Side-chain swaps in a nanobody against a DUF2249 domain-containing protein

The target is a DUF2249 domain-containing protein: MADLQLDLRGLAPPEPMERILQWLDAASAGETLLAHLPHTPYPLYDHLRLRRCHWECAEQADGSALLCVQRD

The starting nanobody, numbered sequentially along its chain, is: QVQLVESGGGVVQTGDSLMLSCTVSGHFFSVLAMGWFRQTPRKQREFVAAISSRGTTTIYGNSVKGRFTVSRDNAKNMVYLRMNSLKPEDTAVYFCAVRFFFGRDSIGAEEYKYWGQGTQVTVSS

A model of the two together, with the target as the first chain:
């Protein structure tokens, strides 16, 4: 997609979350991030709820997760 | 990065059934929503069907509701369109397309980011 795709599976907490929030705080409306995460990012969800965005997450069979986040 | 290839088009008779397939490259397929559109000469691209990333929610265009079924297989990176009770007015090039999120605005072609090249379906009377 026109936006950003990140593979964050090599990173230890809290770095995957910090990278996503850093991107989101700098994003313009309509910009979208696709991220591959080492696991379902439960701690991230409260941070996302406080921002103007929406997201979807799919847990993978290997325990990793795919995340799509769009700045509103 | 995301490539879509439609297949399964052809020439059929009124009343026949046909199944289109769309192969989607990339490993983010399971978080992406998908749609089917069709195009005839001299008309705008018409919405046919859309399906959510998990396959649990679908929307159909009024002209195809009850006759067409959209489905997906996330393990195979595939989206399908089963077309039953085909009519000459279903003759068109059919395109699959991907967008980030499913919603009621999924009927708008402008909301889709990547598109396939299309497959021709021709329905003879």
């Amino acid at each position: 997609m026109a936006d950003l795709q990140l593979d964050l599976r090599g990173l230890a907490p809290p770095e995957p979350m910090e990278r996503i929030l850093q991107w989101l705080d700098a994003a313009s409306a309509g910009e979208t991030l696709l991220a591959h995460l080492p696991h379902t990012p439960y701690p991230l969800y409260d941070h996302l709820r406080l921002r103007r965005c929406h997201w979807e997450c799919a847990e993978q069979a290997d325990g990793s997760a795919l995340l799509c986040v769009q700045r509103d | 990065q995301v490539q879509l290839v439609e297949s399964g088009g052809g020439v059929v008779q009124t009343g026949d059934s046909l199944m289109l397939s769309c192969t989607v490259s990339g490993h983010f397929f399971s978080v992406l929503a998908m749609g089917w559109f069709r195009q005839t000469p001299r008309k705008q691209r018409e919405f046919v069907a859309a399906i959510s990333s998990r396959g649990t929610t679908t929307i159909y265009g009024n002209s195809v509701k009850g006759r067409f079924t959209v489905s997906r297989d996330n393990a195979k990176n595939m989206v399908y369109l089963r077309m039953n009770s085909l009519k000459p007015e279903d003759t068109a090039v059919y395109f699959c397309a991907v967008r980030f999120f499913f919603g009621r605005d999924s009927i708008g072609a402008e909301e889709y980011k990547y598109w396939g090249q299309g497959t021709q379906v021709t329905v003879s009377s």

Every structure and binding outcome here comes from prediction, and none has been measured.

Q: The swaps Thr57→Ser and Ile107→Thr together would impair the binder's predicted recognition of the target. True?

A: Not true; predicted recognition stays steady. Binder position 57 lies in CDR2 and 107 in CDR3, and neither makes a lasting target contact before or after, which probably explains the tolerance. The binder's Phe100 gains a contact with target Ala2, to no evident benefit. The starting nanobody remains the parent sequence, on which the next design is built.

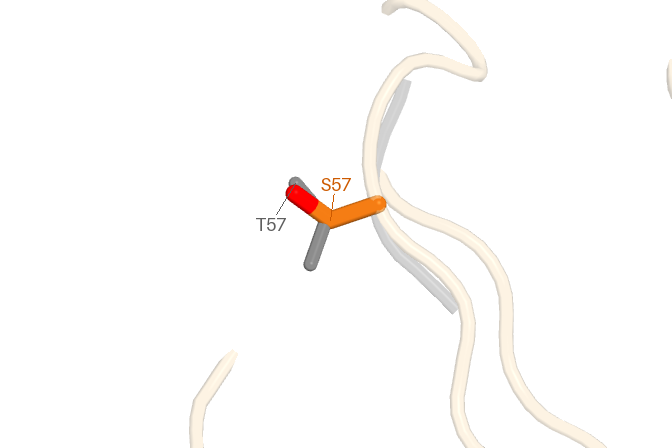
Thr57→Ser, with the old side chain gray and the new one orange; target residues, blue in other close-ups, are too distant to appear. These views use one predicted model apiece and draw its polar contacts as dashes; the text follows the consensus of the predictions, so the two can differ.

Q: Suppose Phe28→Ser were present. Would the nanobody be expected to become a poorer binder?

A: Yes, a far poorer one in the prediction. In CDR1, Phe28 rests against target Gln5, Leu34, Ala35 and Leu66, whereas the serine design cannot be placed on the target with confidence. A small polar side chain probably cannot cover the two leucines as the ring does. Phe28 stays.

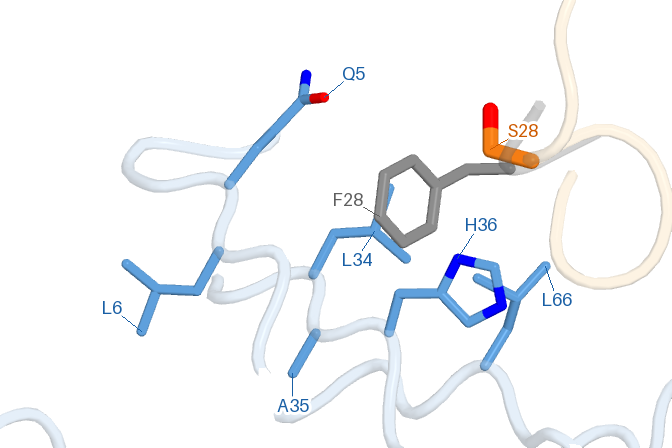
Phe28→Ser beside target Gln5, Leu34, Ala35 and Leu66.

Q: True or false: Phe100→Thr weakens predicted binding.

A: True, predicted binding becomes much weaker. Phe100, in CDR3, lies against target Met1, Thr32, Leu34 and Cys68. With threonine, no reliable binding arrangement emerges. The short, branched side chain probably lacks the reach to span this patch, and the swap is dropped.

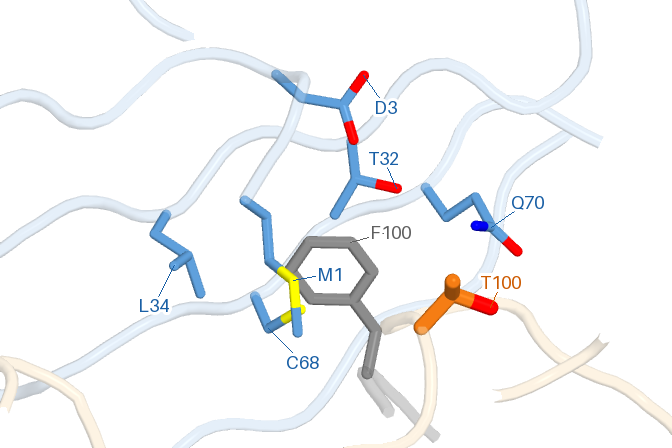
Phe100→Thr, laid onto the parent sequence's pose, near target Met1, Thr32, Leu34 and Cys68.

Q: Is a design with Phe28→Ile and Phe100→Tyr predicted to bind more tightly than the parent sequence?

A: No; modelled binding is weaker. The two original rings cover neighbouring patches that share target Leu34. After the swaps the binder's placement is uncertain, so its new contacts cannot be read. Isoleucine gives up a flat aromatic face and tyrosine adds a hydroxyl, but this design cannot separate their effects. Neither is kept.

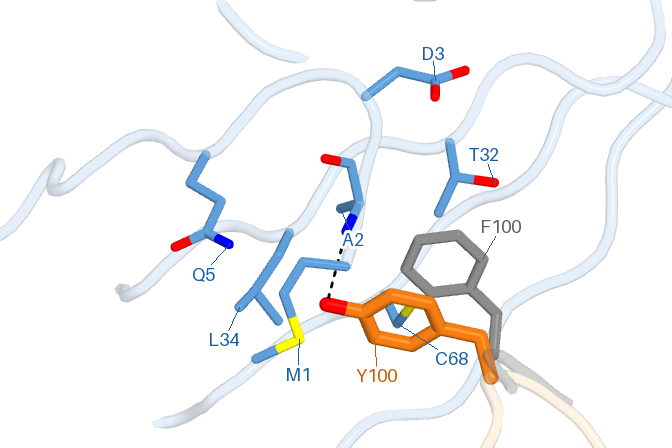
Phe100→Tyr with target Met1, Asp3, Thr32, Leu34 and Cys68.

Q: Choose one label for Ser30→Ala with Gly103→Arg: beneficial, detrimental, or neutral.

A: Beneficial to predicted binding. Binder position 30, in CDR1, only grazes target Ala58, Gln60 and Leu66 as either serine or alanine. Position 103, in CDR3, holds no stable contact in either form. The contacts therefore leave the gain unexplained, and neither swap can take the credit alone. Both enter the parent sequence.

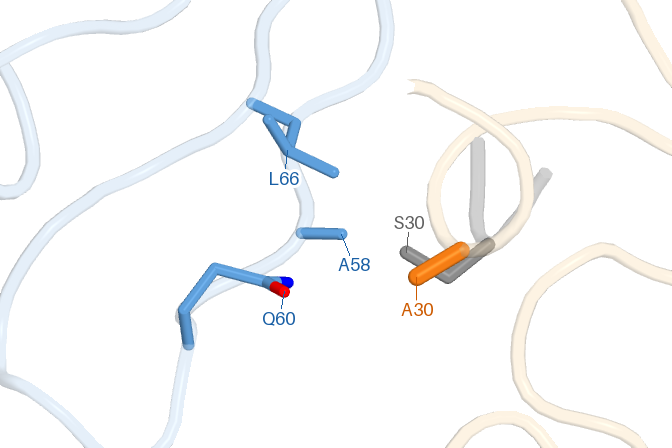
Ser30→Ala near target Ala58, Gln60 and Leu66.

Q: Lys113→Gly would impair modelled recognition of the target. True?

A: True, recognition is predicted to suffer. Lys113, in CDR3, brushes target Met1, and glycine loses that touch. The binder's Val31 also loses its contact with target Glu56. Because the lysine's own contact is so light, the cost may be indirect, with flexible glycine loosening the loop. Lys113 stays.

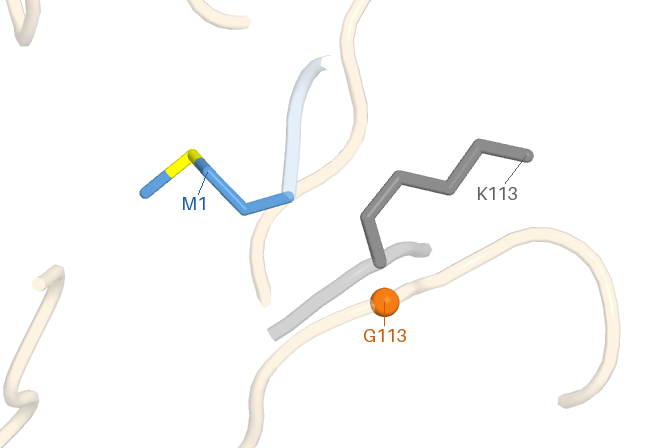
Lys113→Gly beside target Met1.

Q: Suppose Ala30→Leu and Glu110→Lys were present. Would the prediction be a poorer binder?

A: Yes, a poorer one is predicted. Leu30 settles against target Leu66, which alanine only skims, but the binder's Val31 parts from target Glu56. Binder position 110, in CDR3, reverses its charge without engaging the target either way. Crowding in CDR1 or the charge reversal could be responsible, and both swaps are discarded.

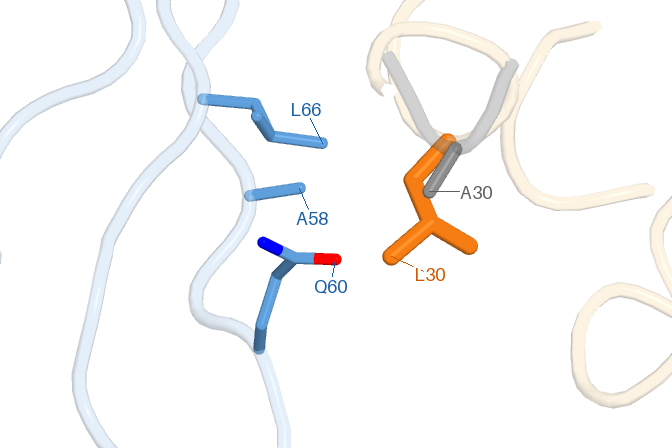
Ala30→Leu near target Ala58, Gln60 and Leu66.

Q: True or false: Phe100→Tyr alone makes the nanobody a weaker binder in the model.

A: False; predicted binding barely shifts. Tyrosine keeps the ring's contacts with target Asp3, Thr32, Leu34 and Cys68, gives up Met1, and adds a hydrogen bond to Asp3. The gain and loss plausibly cancel. This points to Phe28→Ile as the likelier burden in the earlier pairing, although the parent sequence has changed since. Tyrosine is not adopted.

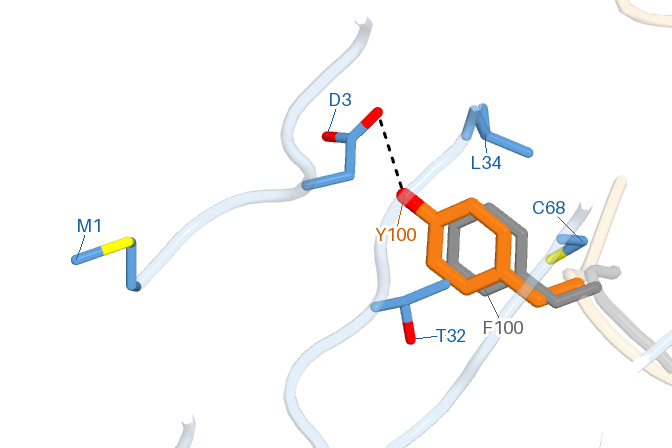
Phe100→Tyr among target Met1, Asp3, Thr32, Leu34 and Cys68.

Q: Does the design with Phe28→Met and Phe101→Leu bind more tightly than the parent sequence, as modelled?

A: No; predicted binding is far weaker. Phe101, in CDR3, spans target His54, Trp55 and Glu56 on one strand and Cys68, Val69 and Gln70 on another. The binder's Phe28 covers the target's Leu34 and Leu66 patch, here including His36. Without these rings, the model finds no dependable fit. Both replacements are hydrophobic, so greasiness alone seems insufficient at one or both positions. Both phenylalanines stay.

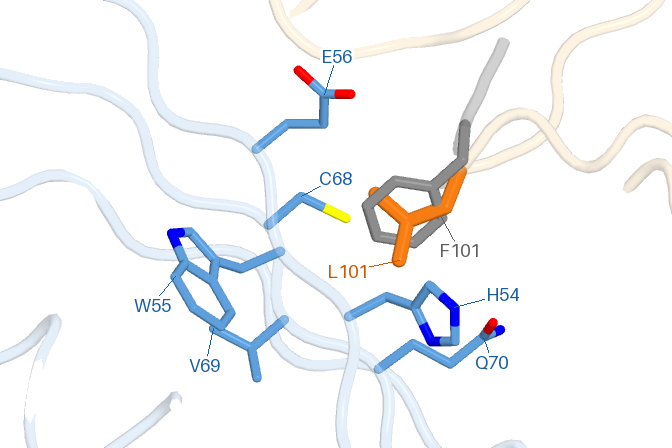
Phe101→Leu against target His54, Trp55, Glu56, Cys68, Val69 and Gln70.

Q: Which label fits Phe28→Tyr with Phe101→Ala: beneficial, detrimental, or neutral?

A: Detrimental to computed binding. Tyr28 retains target Gln5, Leu34, Ala35 and Leu66, losing His36. Ala101 gives up the broad footprint of the ring and only just reaches target His54 and Gln70. That larger loss makes position 101 the likelier cause, though the pairing does not prove tyrosine harmless. Neither swap goes forward.

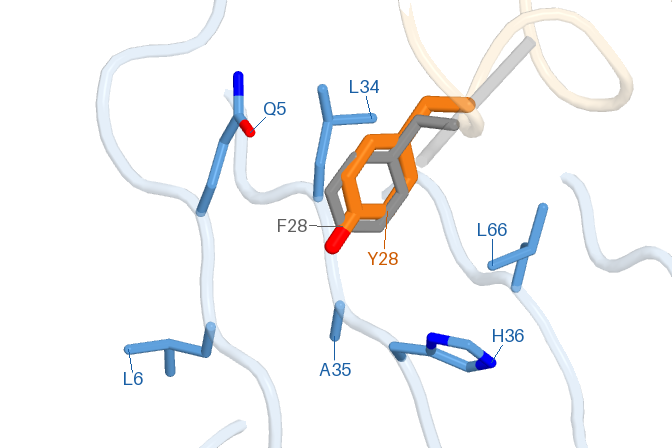
Phe28→Tyr beside target Gln5, Leu34, Ala35, His36 and Leu66.

Q: Phe28→Asp with Leu32→Asn would impair predicted recognition. True?

A: True, predicted recognition is severely impaired. Both positions are in CDR1, where Phe28 covers the target's leucine patch and Leu32 lightly touches target Leu34. The new design has no trustworthy placement. Burying aspartate's charge against leucines should be costly, though the asparagine may also contribute. The parent sequence is unchanged.

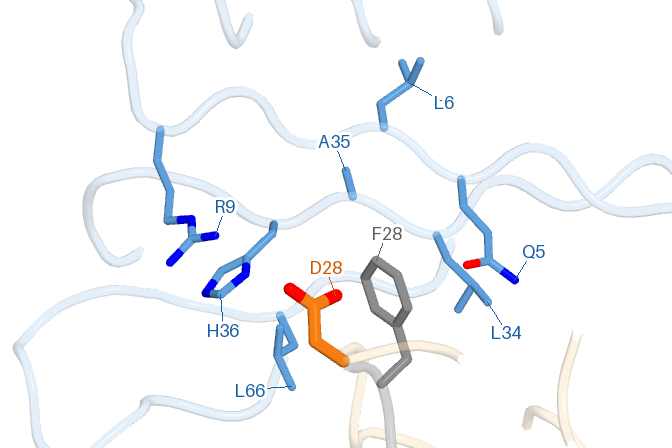
Phe28→Asp, laid onto the parent sequence's pose, near target Gln5, Arg9, Leu34, His36 and Leu66.

Q: Suppose Phe100→Arg were present. Would this be expected to make a poorer binder?

A: No, a better one is predicted. Arginine gives up the ring's packing against target Met1, Leu34 and Cys68. In exchange it forms a salt bridge with target Asp3, and it hydrogen-bonds to Thr32 while still lying against it. A long, positively charged side chain appears to suit these acidic and polar neighbours. Arg100 joins the parent sequence.

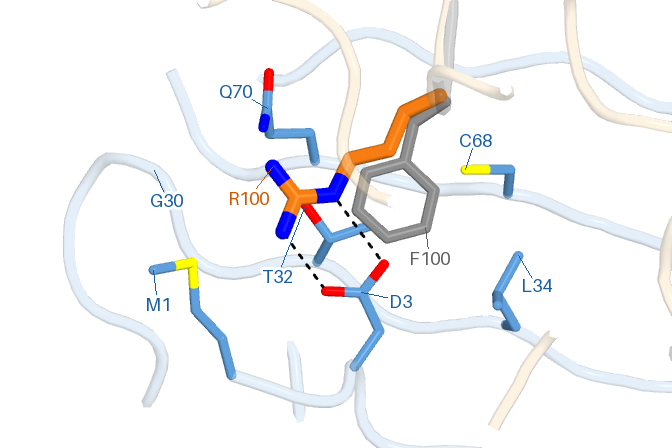
Phe100→Arg with target Met1, Asp3, Thr32, Leu34 and Cys68.

Q: True or false: Ser52→Asn with Tyr114→Asp weakens computed binding.

A: False, computed binding becomes stronger. Neither binder position, 52 in CDR2 or 114 in CDR3, has a persistent target contact before or after. The binder's Arg54 even loses a salt bridge to target Glu56 and a hydrogen bond to the backbone of target Cys57. The contacts do not account for the improvement, and the swaps are carried forward as a pair.

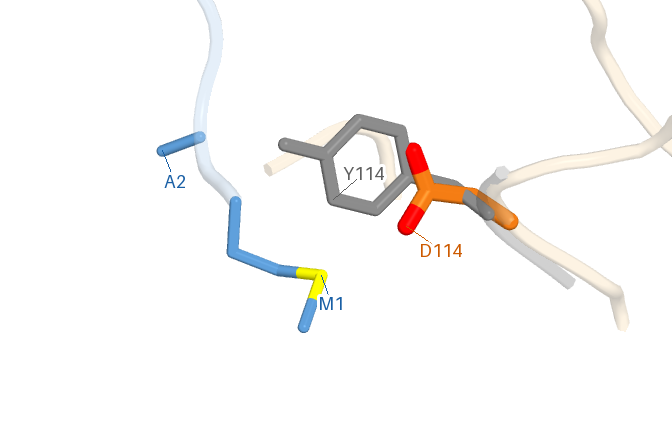
Tyr114→Asp near target Met1 and Ala2.

Q: Is the Phe28→Asn design expected to bind more tightly than the parent sequence?

A: No; predicted binding is much weaker. The ring contacts target Gln5, Leu34, Ala35, His36 and Leu66, while asparagine leaves the binder without a convincing docked position. As with serine, a smaller polar group seems a poor match for this largely nonpolar surface. Phe28 is retained.

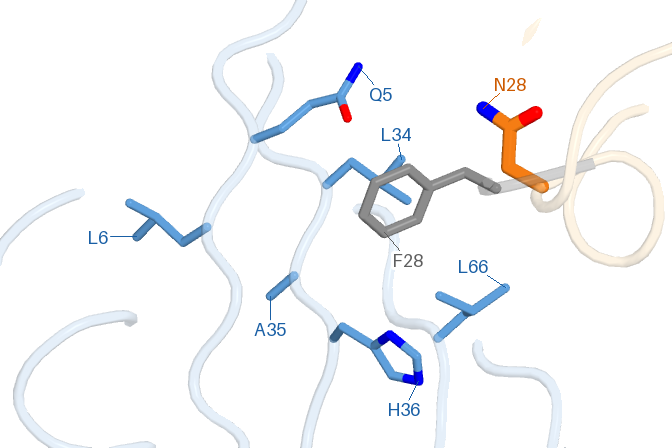
Phe28→Asn beside target Gln5, Leu34, Ala35, His36 and Leu66.

Q: Choose one label for Ala30→Val: beneficial, detrimental, or neutral.

A: Detrimental, and strongly so in the prediction. Valine presses on target Ala58, which alanine merely grazes, and its CDR1 neighbours change their contacts. The binder's His27 loses its hydrogen bond to target His36 and meets Leu66 instead, Phe28 loses target His36, and Val31 loses target Leu67. Branched bulk probably nudges the loop out of place, consistent with the setback in the design carrying Leu30. Ala30 stays.

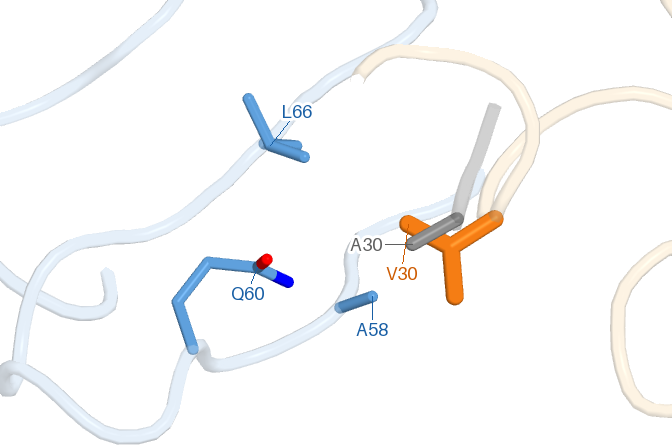
Ala30→Val near target Ala58, Gln60 and Leu66.

Q: Arg100→Tyr would impair modelled recognition. True?

A: Not true; modelled recognition holds about steady. Tyrosine replaces the salt bridge to target Asp3 with a hydrogen bond, loses the hydrogen bond to target Thr32, and rests against Asp3, Thr32 and Cys68. Added packing may offset the lost charge pairing. Tyrosine thus roughly matches phenylalanine in one parent sequence and arginine in another, which cautions against ordering the three too strictly. Arg100 remains.

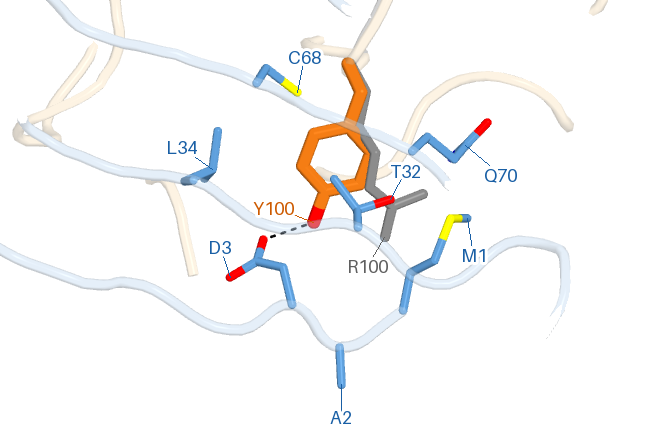
Arg100→Tyr with target Asp3, Thr32, Leu34 and Cys68.

Q: Suppose Arg54→Ser and Phe101→Met were present. Would the modelled binder be a poorer one?

A: Yes, it is predicted to be poorer. In CDR2, Ser54 loses arginine's faint touch on target Glu56. Met101 keeps most of the ring's contacts but also misses Glu56. The binder's Ser53 gains a hydrogen bond to that glutamate, while Phe28 loses target His36 and Arg100 loses its hydrogen bond to target Thr32. Flexible methionine may seat the binder less firmly than a ring, but the two swaps are not separated. Neither is kept.

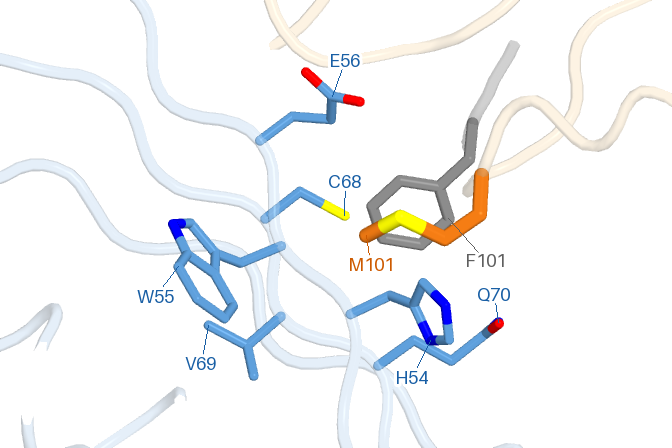
Phe101→Met against target His54, Trp55, Glu56, Cys68, Val69 and Gln70.

The best design overall carries Ser30→Ala, Ser52→Asn, Phe100→Arg, Gly103→Arg and Tyr114→Asp. It is predicted to bind far better than the starting nanobody, through a confidently modelled interface.

Its sequence is: QVQLVESGGGVVQTGDSLMLSCTVSGHFFAVLAMGWFRQTPRKQREFVAAINSRGTTTIYGNSVKGRFTVSRDNAKNMVYLRMNSLKPEDTAVYFCAVRRFFRRDSIGAEEYKDWGQGTQVTVSS

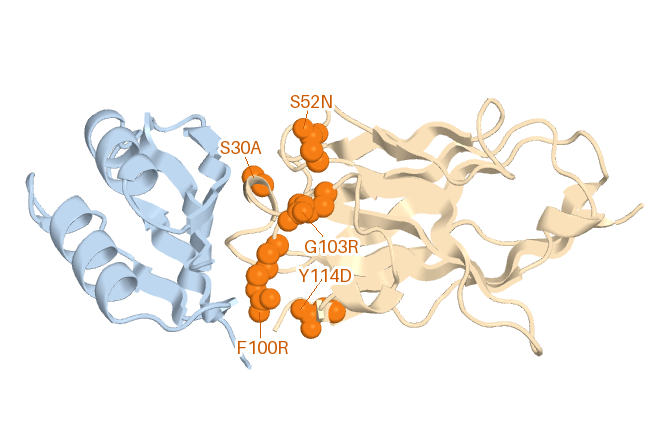
The final complex, with the target pale blue, the binder pale orange and the side chains that differ from the start as orange spheres.

Against this target, the predictions favor a binder that lays CDR1 and CDR3 across the strands. They favor phenylalanine at binder position 28, over target Leu34 and Leu66, and at 101, over the strands bearing target His54 and Gln70, although the evidence for 101 comes only from paired swaps. The binder's His27 adds a hydrogen bond to target His36, and Val31 adds packing around target Ala58 and Cys68. At binder position 100 they favor a side chain that reaches target Asp3 and Thr32, with arginine retained and tyrosine a comparable option.

They also favor a small residue at binder position 30 and lysine over glycine at 113. Asn52, Arg103 and Asp114 accompany predicted gains, but their individual roles are unresolved. The changes to avoid are small or polar residues at 28, removal of the ring at 101, a short side chain such as threonine at 100, and extra bulk at 30.